Editing an antibody Fv against a DUF4296 domain-containing protein

The target is a DUF4296 domain-containing protein from an Ignavibacteria bacterium: MKLLKYLGIILFAITLSSCSNGKVINDEEKFAALYVDLLISSEKNSGDINRVKSERQKIFSKYEVTPEEYKATLNYYSEKPDRWKEFFDRVNARIVALRKNNKV

The starting Fv, with heavy and light chains each numbered sequentially: VH: QVQLVQSGAEMKKPGSSVKVSCKASGGTFDDYRVDWVRQAPGQGLEWMGGIILAYGITKYAEKFQGRLTITADRATNTAYMELSSLRFEDTAIYYCARSYRFPPSPNEPEYWGQGTLVTVSS VL: DIVMTQSPLSLPVTPGEPASISCRSNQSDDLDIFHNGLNWYLQRPGQSPQVLIYFAMLRAPGVPDRFSGSGSGTDFTLKISRVEAEDVGVYYCMQKLLGIATFGPGTKVDIK

Here is the predicted structure of the unmutated complex.
């Protein structure tokens, strides 16, 4: 049987794979936080491609988001200008909060 | 309102160096990246390099590696580029640009300097 | 090495008609996970460049809604729904990846 030994997971994985191709992860604040952490990490480590990749894996694990879920969710937001703008408003609100803490 | 003001036009000999300044008035470079972009007569835009002050990170296009140095002075809100070993083909208008290092925000527009003509001739 | 191409390189237009400019990047690996590097610029004659579009589709402040961007991955399009005389100039796409930027060759838009 090619189904995984976690008997419910394959059915959910097929459903989630279909949903992740067409649906946003429902926690918008979590996704914005993930995006910001990925941005900062990529900028800090931009001189070392291997470190960029390894730090991204750690961040994905921290948020319990797969790269496939990330890509599907980002594609959902970037599909339409209104959604893209709303997403970036949320991202920038988080960045403002981080900058305030660093300057105090 | 932020404005980027660049130093004046330069006439240079081959083999010499040029240093172009880019001063921000009404703003800073602290949370931004500054890029240097040149345009030879009749040609397109060519990115030369950039600096992110928050991390002290500079990046250079491969063709300028070894002859281009980008710096910034936080105290004077001024960014600099210095291009050494000048050649005739370095004749161009040199632009600085300040962009937000994060995704777009309503109050974080991109600004460009007026350009600095550098002419390399014997 | 990012290589950007644009099509067409020259685009004569009649005011009031639509215009479309394509941009293609050879960059297709997993390093660009943000969709945040593709911008569109206009350089009007005798002027500094100005950004029109961020992130493939977000208009910069003050840019009229007749300008729209679309695309993802390696293929991007800028559209002008109704060209006006002030839209004359050279249009560049530009992509950033890990601090490195690359401009396309430019598309000269001019009135017929």
């Amino acid at each position: 049987m090619k189904l995984l030994k976690y008997l419910g997971i394959i059915l959910f994985a097929i459903t989630l794979s279909s949903c992740s191709n067409g649906k946003v992860i429902n926690d918008e604040e979590k996704f914005a936080a993930l995006y910001v952490d990925l941005l900062i990490s990529s900028e800090k480590n931009s001189g070392d491609i291997n470190r960029v990749k390894s730090e991204r894996q750690k961040i994905f694990s921290k948020y319990e988001v797969t790269p496939e879920e990330y890509k599907a969710t980002l594609n959902y937001y970037s599909e339409k200008p209104d959604r893209w703008k709303e997403f970036f408003d949320r991202v920038n609100a988080r960045i403002v909060a981080l900058r305030k803490n660093n300057k105090v | 309102q932020v404005q980027l003001v660049q130093s004046g036009a330069e006439m240079k000999k081959p083999g010499s160096s040029v240093k172009v300044s880019c001063k921000a008035s009404g703003g800073t470079f602290d949370d931004y990246r500054v890029d240097w972009v040149r345009q030879a007569p009749g040609q397109g835009l060519e990115w030369m390099g950039g600096i992110i002050l928050a991390y002290g990170i500079t990046k250079y296009a491969e063709k300028f590696q070894g002859r281009l140095t980008i710096t910034a002075d936080r105290a004077t809100n001024t960014a600099y580029m210095e291009l050494s070993s000048l050649r005739f083909e370095d004749t161009a208008i040199y632009y600085c640009a300040r962009s937000y290092r994060f995704p777009p925000s309503p109050n974080e527009p991109e600004y460009w300097g007026q350009g600095t003509l550098v002419t390399v001739s014997s | 090495d990012i290589v950007m191409t644009q099509s067409p390189l020259s685009l004569p237009v009649t005011p009031g008609e639509p215009a479309s400019i394509s941009c293609r990047s050879n960059q297709s690996d997993d390093l660009d996970i943000f969709h945040n590097g593709l911008n569109w610029y206009l350089q009007r004659p005798g002027q500094s460049p100005q950004v029109l579009i961020y992130f493939a589709m977000l208009r910069a402040p003050g840019v009229p809604d007749r300008f729209s961007g679309s695309g993802s991955g390696t293929d991007f399009t800028l559209k002008i729904s109704r060209v006006e005389a002030e839209d004359v100039g050279v249009y560049y796409c530009m992509q950033k990846l890990l601090g490195i930027a690359t401009f396309g060759p430019g598309t000269k838009v001019d009135i017929k």

All structures and binding effects here are model predictions, and experiments might show something different.

Round 1 combines heavy Y55E with light L31E/F34Q/L58M. On the target, heavy Tyr55 hydrogen-bonds to Glu43, light Leu31 touches Ile49, light Phe34 lies against Tyr35, Leu38, Leu39 and Ser42, and light Leu58 covers Trp84, Lys85 and Phe88. The set is predicted to impair binding severely. Light Gln34 retains only target Leu39, and light Glu31 leaves target Ile49. Polar side chains probably suit these greasy surfaces poorly, though no edit is isolated.

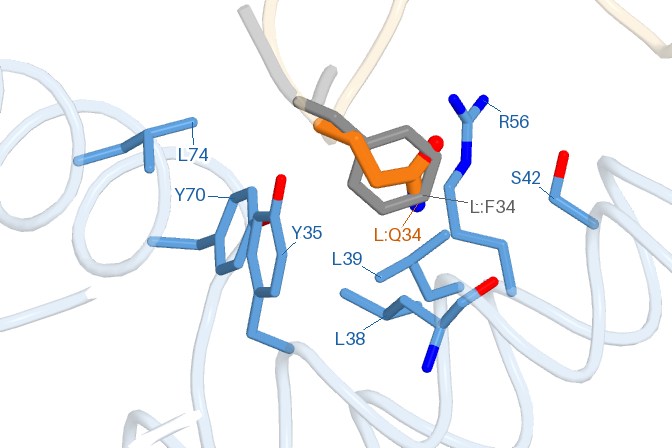
Light F34Q near target Tyr35, Leu38 and Leu39, with the old side chain gray, the new one orange and target residues blue. Each close-up shows one of several predicted models, with close polar atoms joined by dashes; the description keeps to bonds found in a majority of the models.

Round 2 tries heavy Y55M/K59H and light F55V/M57F. The old heavy residues meet target Glu43, Lys44 and Ser46, while the light pair spans target Ser78, Pro81, Trp84 and Phe88. The result is computed to be unfavorable. Light Val55 loses steady contact, light Phe57 keeps only target Trp84, and heavy Met55 gives up target Glu43. Thinner coverage of the target's aromatic rings may contribute.

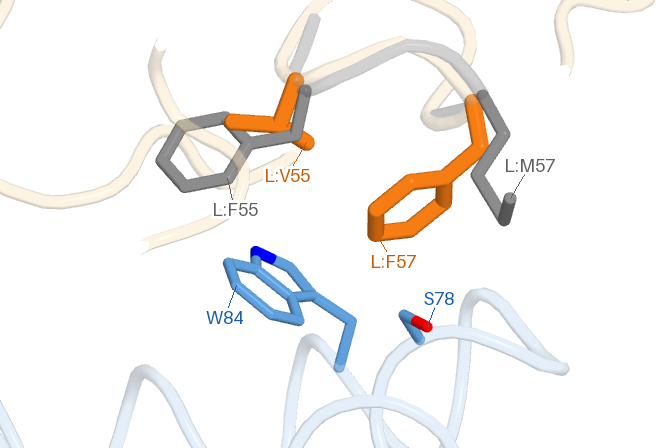
Light F55V/M57F beside target Ser78 and Trp84, with the old binder overlaid on the new pose.

Round 3 makes one edit, heavy P103I, at a CDR-H3 proline resting on target Leu39, Phe88 and Val91. This is predicted to improve binding and becomes the running best. The isoleucine sits against target Phe88, Val91 and Asn92, while neighboring heavy Phe102 picks up target Leu39 and Ile40. Better hydrophobic packing across the loop seems to outweigh the lost hydrogen bonds to target Asn92 and Ser78.

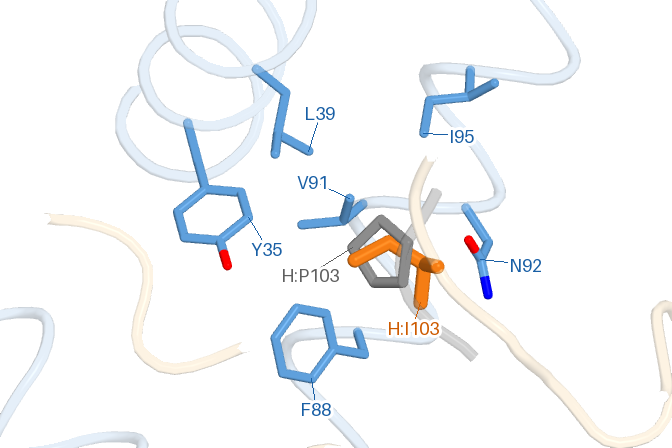
Heavy P103I among target Leu39, Phe88, Val91 and Asn92.

Round 4 adds heavy A54S/I57K/P106L and light H35K. Heavy Ala54 and Pro106 have no stable contacts, heavy Ile57 grazes target Glu43 and Lys44, and light His35 leans on target Leu74 and Trp84. The combination is computed to be favorable, and all four edits carry forward. Heavy Lys57 hydrogen-bonds to target Ser46 and the backbone of Glu43 and Lys44, heavy Leu106 reaches target Lys85, and light Lys35 adds hydrogen bonds to target Asn75 and Ser78. Longer reach plausibly helps, but the credit cannot be divided.

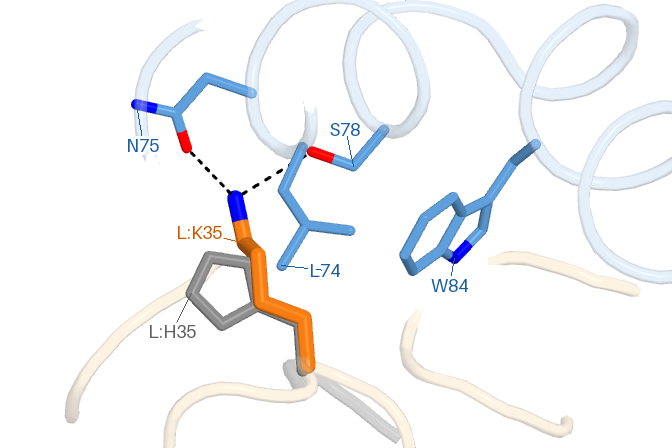
Light H35K with target Leu74, Asn75, Ser78 and Trp84.

Round 5 brings heavy K59R and light D30N/N36T/L98T. Heavy Lys59 hydrogen-bonds to target Ser46, light Asn36 contacts target Phe88, and light Asp30 and Leu98 skim target Arg56. Together they are predicted to impair binding. Heavy Arg59 and light Thr36 keep their partners, but heavy Lys57 and light Leu31 lose hydrogen bonds, so the cost may be indirect.

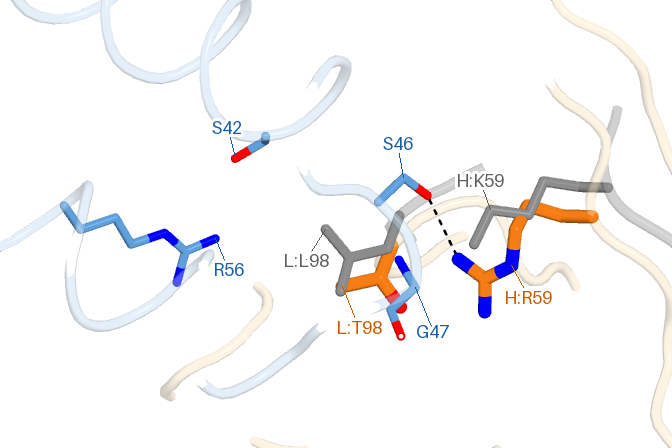
Heavy K59R and light L98T near target Ser42, Ser46 and Arg56.

In round 6 the edits are heavy D30Y/S105A and light D30E/L98S. Heavy Asp30 has no steady partner, and the others only brush the target, around Asn92, Arg56 and Ser46. This set is computed to be unfavorable. The replacements remain peripheral, and their own contacts explain little, although hydrogen bonds to target Ser46, Arg56 and Ser78 disappear elsewhere.

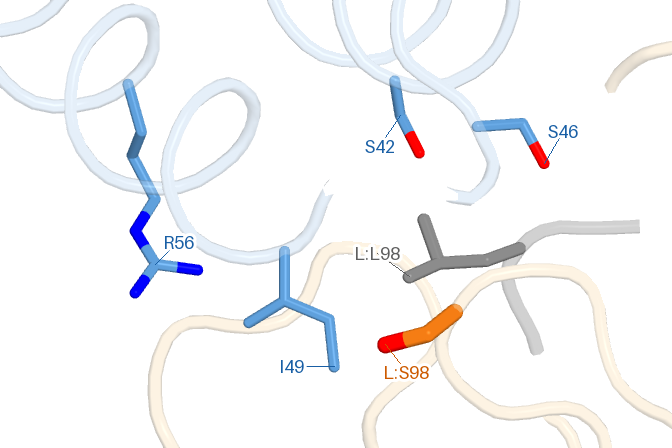
Light L98S near target Ser42, Ser46, Ile49 and Arg56.

Round 7 pairs heavy P104E with light L31W/F34W/L58G. Heavy Pro104 grazes target Asn92, while the light residues rest, respectively, on target Ile49, the Tyr35 to Ser42 helix and the Trp84 patch. The edits are computed to be strongly unfavorable. Both tryptophans still pack, but their backbone hydrogen bonds to target Arg56 and Tyr35 are gone, and light Gly58 scarcely reaches target Trp84. Too much bulk in CDR-L1 and too little in CDR-L2 is one reasonable reading.

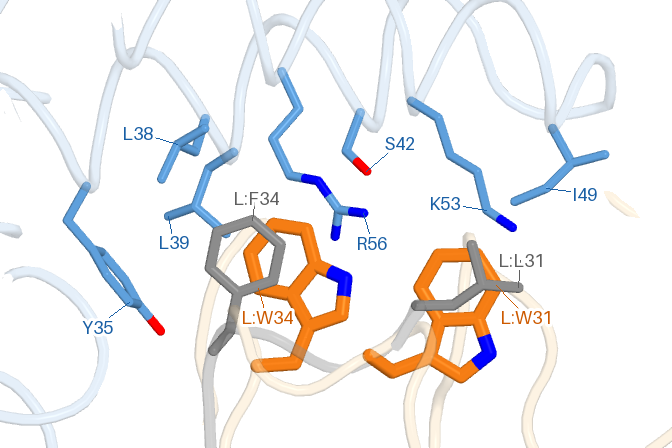
Light L31W/F34W with target Leu38, Leu39, Ile49 and Arg56.

Round 8 tests heavy L53P, at a CDR-H2 position without lasting target contact. Predicted binding is essentially unchanged, and the running best stays. Proline makes no contact either, which probably explains the tolerance.

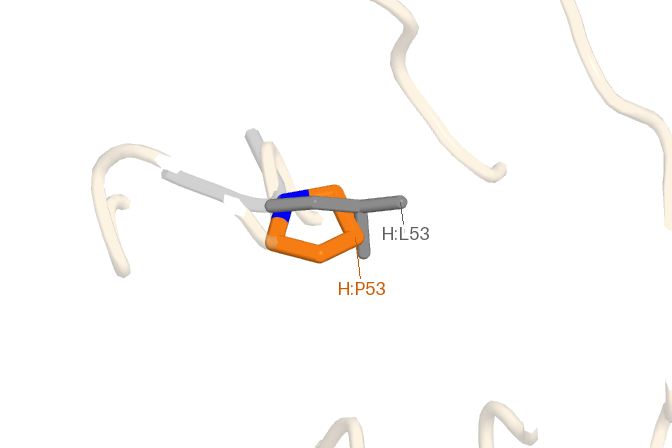
Heavy L53P, with no target residue close enough to draw.

Round 9 introduces heavy D30L/S105E and light F34Y/L98I. Of the old residues, only light Phe34 is firmly engaged, against target Tyr35, Leu38, Leu39 and Ser42. These edits are predicted to impair binding greatly. Light Tyr34 keeps target Leu39 and hydrogen-bonds to Ser42, but leaves the other two. Its hydroxyl may draw the ring out of its hydrophobic seat, although the accompanying edits could also matter.

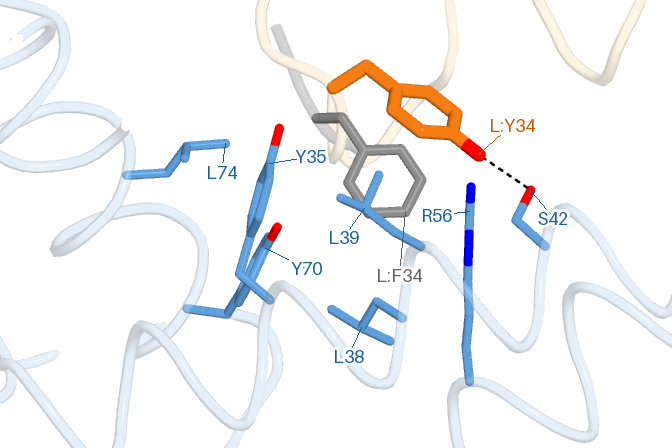
Light F34Y beside target Tyr35, Leu38, Leu39 and Ser42.

Round 10 makes heavy Y55R and light F34Y/F55I/L58D. Heavy Tyr55 now just brushes target Glu43, light Phe34 occupies the same seat, and light Phe55 and Leu58 share target Trp84. The computed effect is highly unfavorable. Light Ile55 preserves its predecessor's contacts, but light Tyr34 exchanges its hydrophobic partners for hydrogen bonds to target Ser42 and Arg56, and light Asp58 merely skims target Lys85. Losing nonpolar packing at two sites is the likely cost.

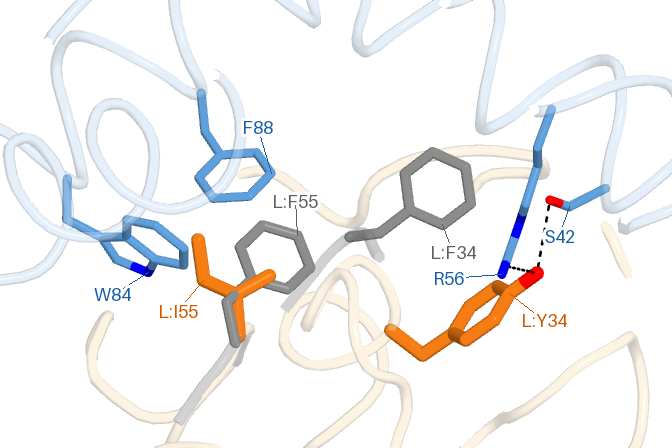
Light F34Y/F55I with target Ser42, Arg56, Trp84 and Phe88, the old binder overlaid on the new pose.

Round 11 is heavy K59S, replacing a lysine that hydrogen-bonds to target Ser46. The edit is computed to be about neutral and is not kept. Serine has no steady contact, and heavy Lys57 also loses its hydrogen bonds. This polar network apparently contributes little, perhaps because water serves those groups about as well.

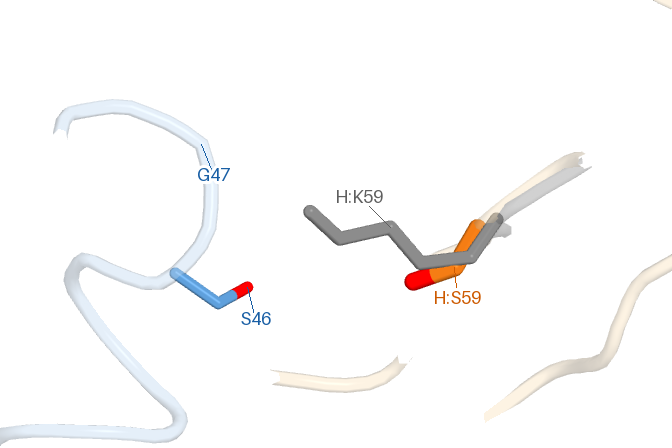
Heavy K59S near target Ser46 and Gly47.

Round 12 turns to light L31A, where leucine touches target Ile49 and its backbone bonds to target Arg56. The edit is predicted to impair binding. Alanine holds neither contact, and light Phe34 loses its hydrogen bond to target Tyr35 and its packing against Ser42. The leucine probably helps position CDR-L1 as a whole.

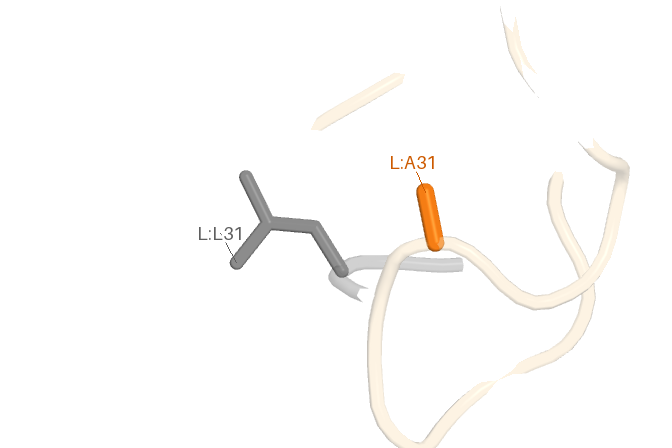
Light L31A, with the old binder overlaid on the new pose and no target residue near enough to draw.

Round 13 examines light L98H, at a CDR-L3 leucine in glancing contact with target Ser42, Ser46 and Arg56. Histidine is computed to be unfavorable. It finds no stable partner, and light Asn36 slips off target Phe88. The leucine may support neighboring loops, but its sparse contacts leave the reason uncertain.

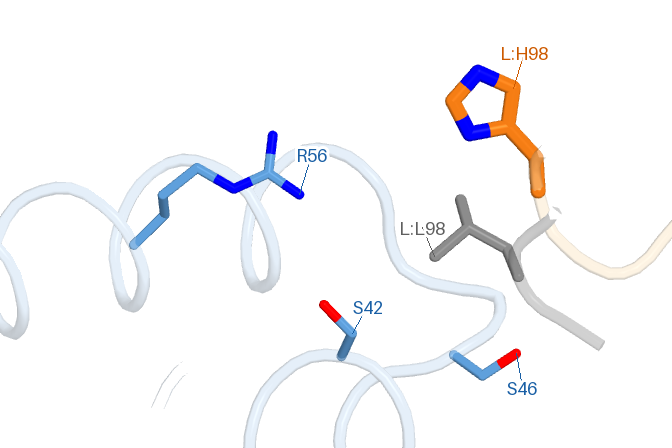
Light L98H beside target Ser42, Ser46 and Arg56.

Round 14 combines heavy D30N/F102Y/I103V with light F34Y. Heavy Asp30 is unengaged, heavy Phe102 and Ile103 span target residues including Leu39, Ile40, Phe88 and Ile95, and light Phe34 sits by target Leu38 and Leu39. The group is predicted to impair binding. Heavy Tyr102 adds a hydrogen bond to target Glu43, but heavy Val103 loses target Asn92 and Ile95, and light Tyr34 moves to target Leu74, Ser78 and Trp84. Either the shorter side chain or the displaced ring could be responsible.

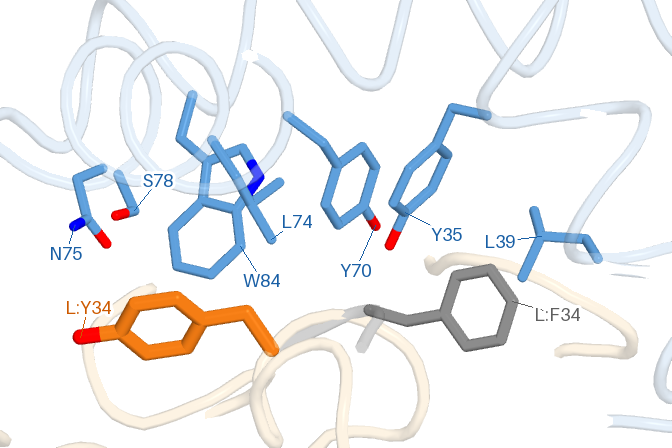
Light F34Y with target Leu39, Leu74, Ser78 and Trp84.

Round 15 applies heavy L53P/Y55R and light K35Y/G37D. Light Lys35 contacts target Leu74, Asn75, Ser78 and Trp84, heavy Tyr55 grazes target Glu43, and the other two lack steady partners. The set is predicted to improve binding and becomes the running best. Light Tyr35 lies against target Lys71 and Leu74, heavy Arg55 brushes target Val104, and heavy Pro104 gains target Phe88. Heavy Pro53, neutral alone, and light Asp37 stay out of contact. Repacking may compensate for several lost hydrogen bonds, but the contacts offer no clear cause.

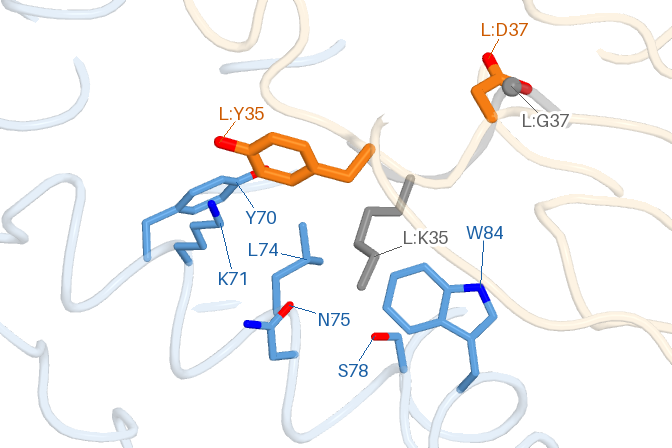
Light K35Y/G37D near target Lys71, Leu74, Asn75 and Trp84.

Round 16 tests light F34I, with the phenylalanine now against target Tyr35, Leu38 and Leu39. Computed binding stays about level, so phenylalanine remains. Isoleucine touches target Leu39 and makes a backbone hydrogen bond to target Tyr35, while light Ile33 gains packing against target Phe60 and Tyr70. The site seems to need a hydrocarbon of suitable size more than a ring.

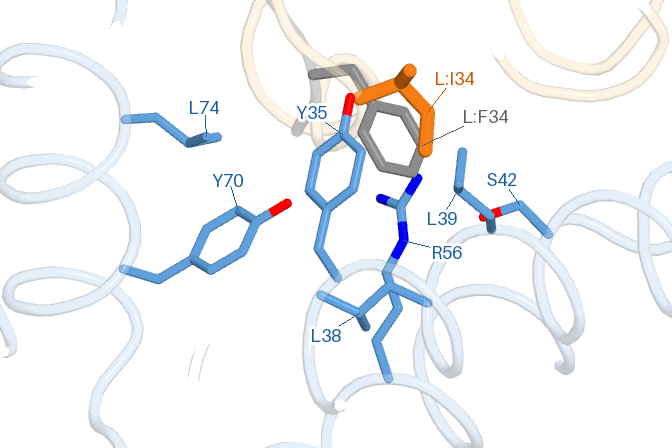
Light F34I among target Tyr35, Leu38, Leu39 and Tyr70.

Round 17 tries heavy D31E/I52F/K59G and light I33P. The old heavy residues engage target Arg99, Glu43 and Ser46, respectively, and light Ile33 meets target Leu38, Arg56 and Tyr70. The edits are predicted to leave binding much the same and are not retained. Light Pro33 settles on target Tyr35, Leu38 and Leu39. Heavy Glu31 lacks the former salt bridge to target Arg99, while heavy Arg55 forms one with target Glu43, so gains and losses may cancel.

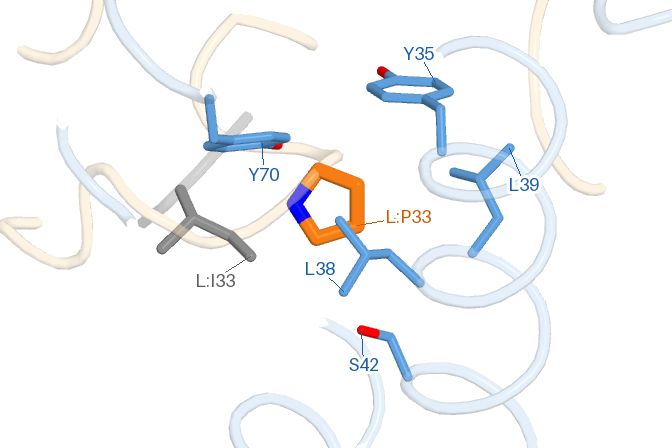
Light I33P with target Tyr35, Leu38 and Leu39, the old binder overlaid on the new pose.

Round 18 makes light L58R, where leucine covers target Pro81, Trp84 and Phe88. The substitution is computed to be unfavorable. Arginine has only faint contact with target Lys85, Phe88 and Asp89, suggesting that a charged group cannot replace the nonpolar packing here.

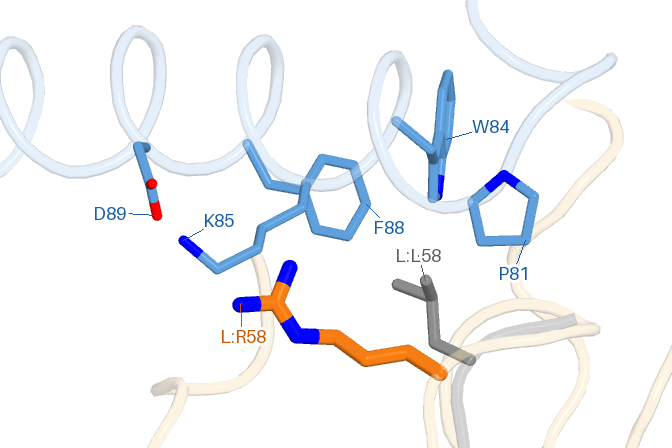
Light L58R near target Pro81, Trp84, Phe88 and Asp89.

The overall best is the round 15 design, carrying heavy L53P/A54S/Y55R/I57K/P103I/P106L and light H35Y/G37D. Together these edits are predicted to improve binding greatly over the start, and the interface is modelled with confidence.

Its sequence is: VH: QVQLVQSGAEMKKPGSSVKVSCKASGGTFDDYRVDWVRQAPGQGLEWMGGIIPSRGKTKYAEKFQGRLTITADRATNTAYMELSSLRFEDTAIYYCARSYRFIPSLNEPEYWGQGTLVTVSS VL: DIVMTQSPLSLPVTPGEPASISCRSNQSDDLDIFYNDLNWYLQRPGQSPQVLIYFAMLRAPGVPDRFSGSGSGTDFTLKISRVEAEDVGVYYCMQKLLGIATFGPGTKVDIK

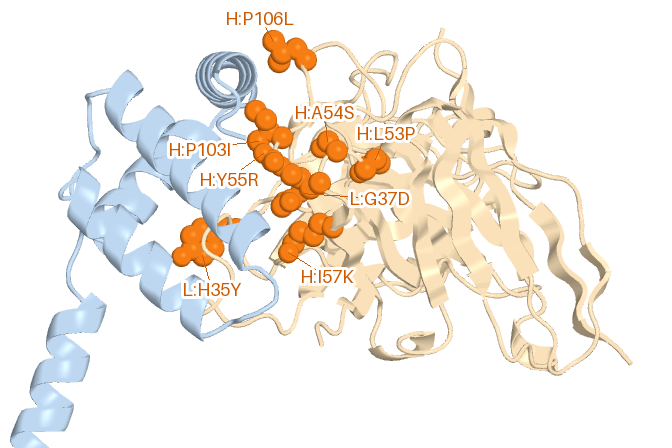
The final complex, with the target pale blue, the binder pale orange and side chains that differ from the start as orange spheres.

Against this target, the predictions favor well-fitted hydrophobic side chains along its helices. In CDR-H3, heavy Phe102 covers target Leu39, Ile40 and Ile95, and heavy Ile103, the only gain traced to a single edit, covers target Phe88 and Val91. In CDR-L1, they favor leucine at light 31 and phenylalanine or isoleucine at light 34. Light Phe55, Met57 and Leu58 supply a nonpolar face around target Trp84, light Tyr35 meets target Lys71 and Leu74, and light 98 is best left as leucine.

Salt bridges from heavy Asp31 and Arg101 to target Arg99 and Glu43 accompany this packing, while the hydrogen bonds to target Ser46 appear dispensable. The predictions argue against alanine at light 31, histidine at light 98 and charge at light 58. They also disfavor glutamine, tyrosine and tryptophan at light 34, though those appear only alongside other edits.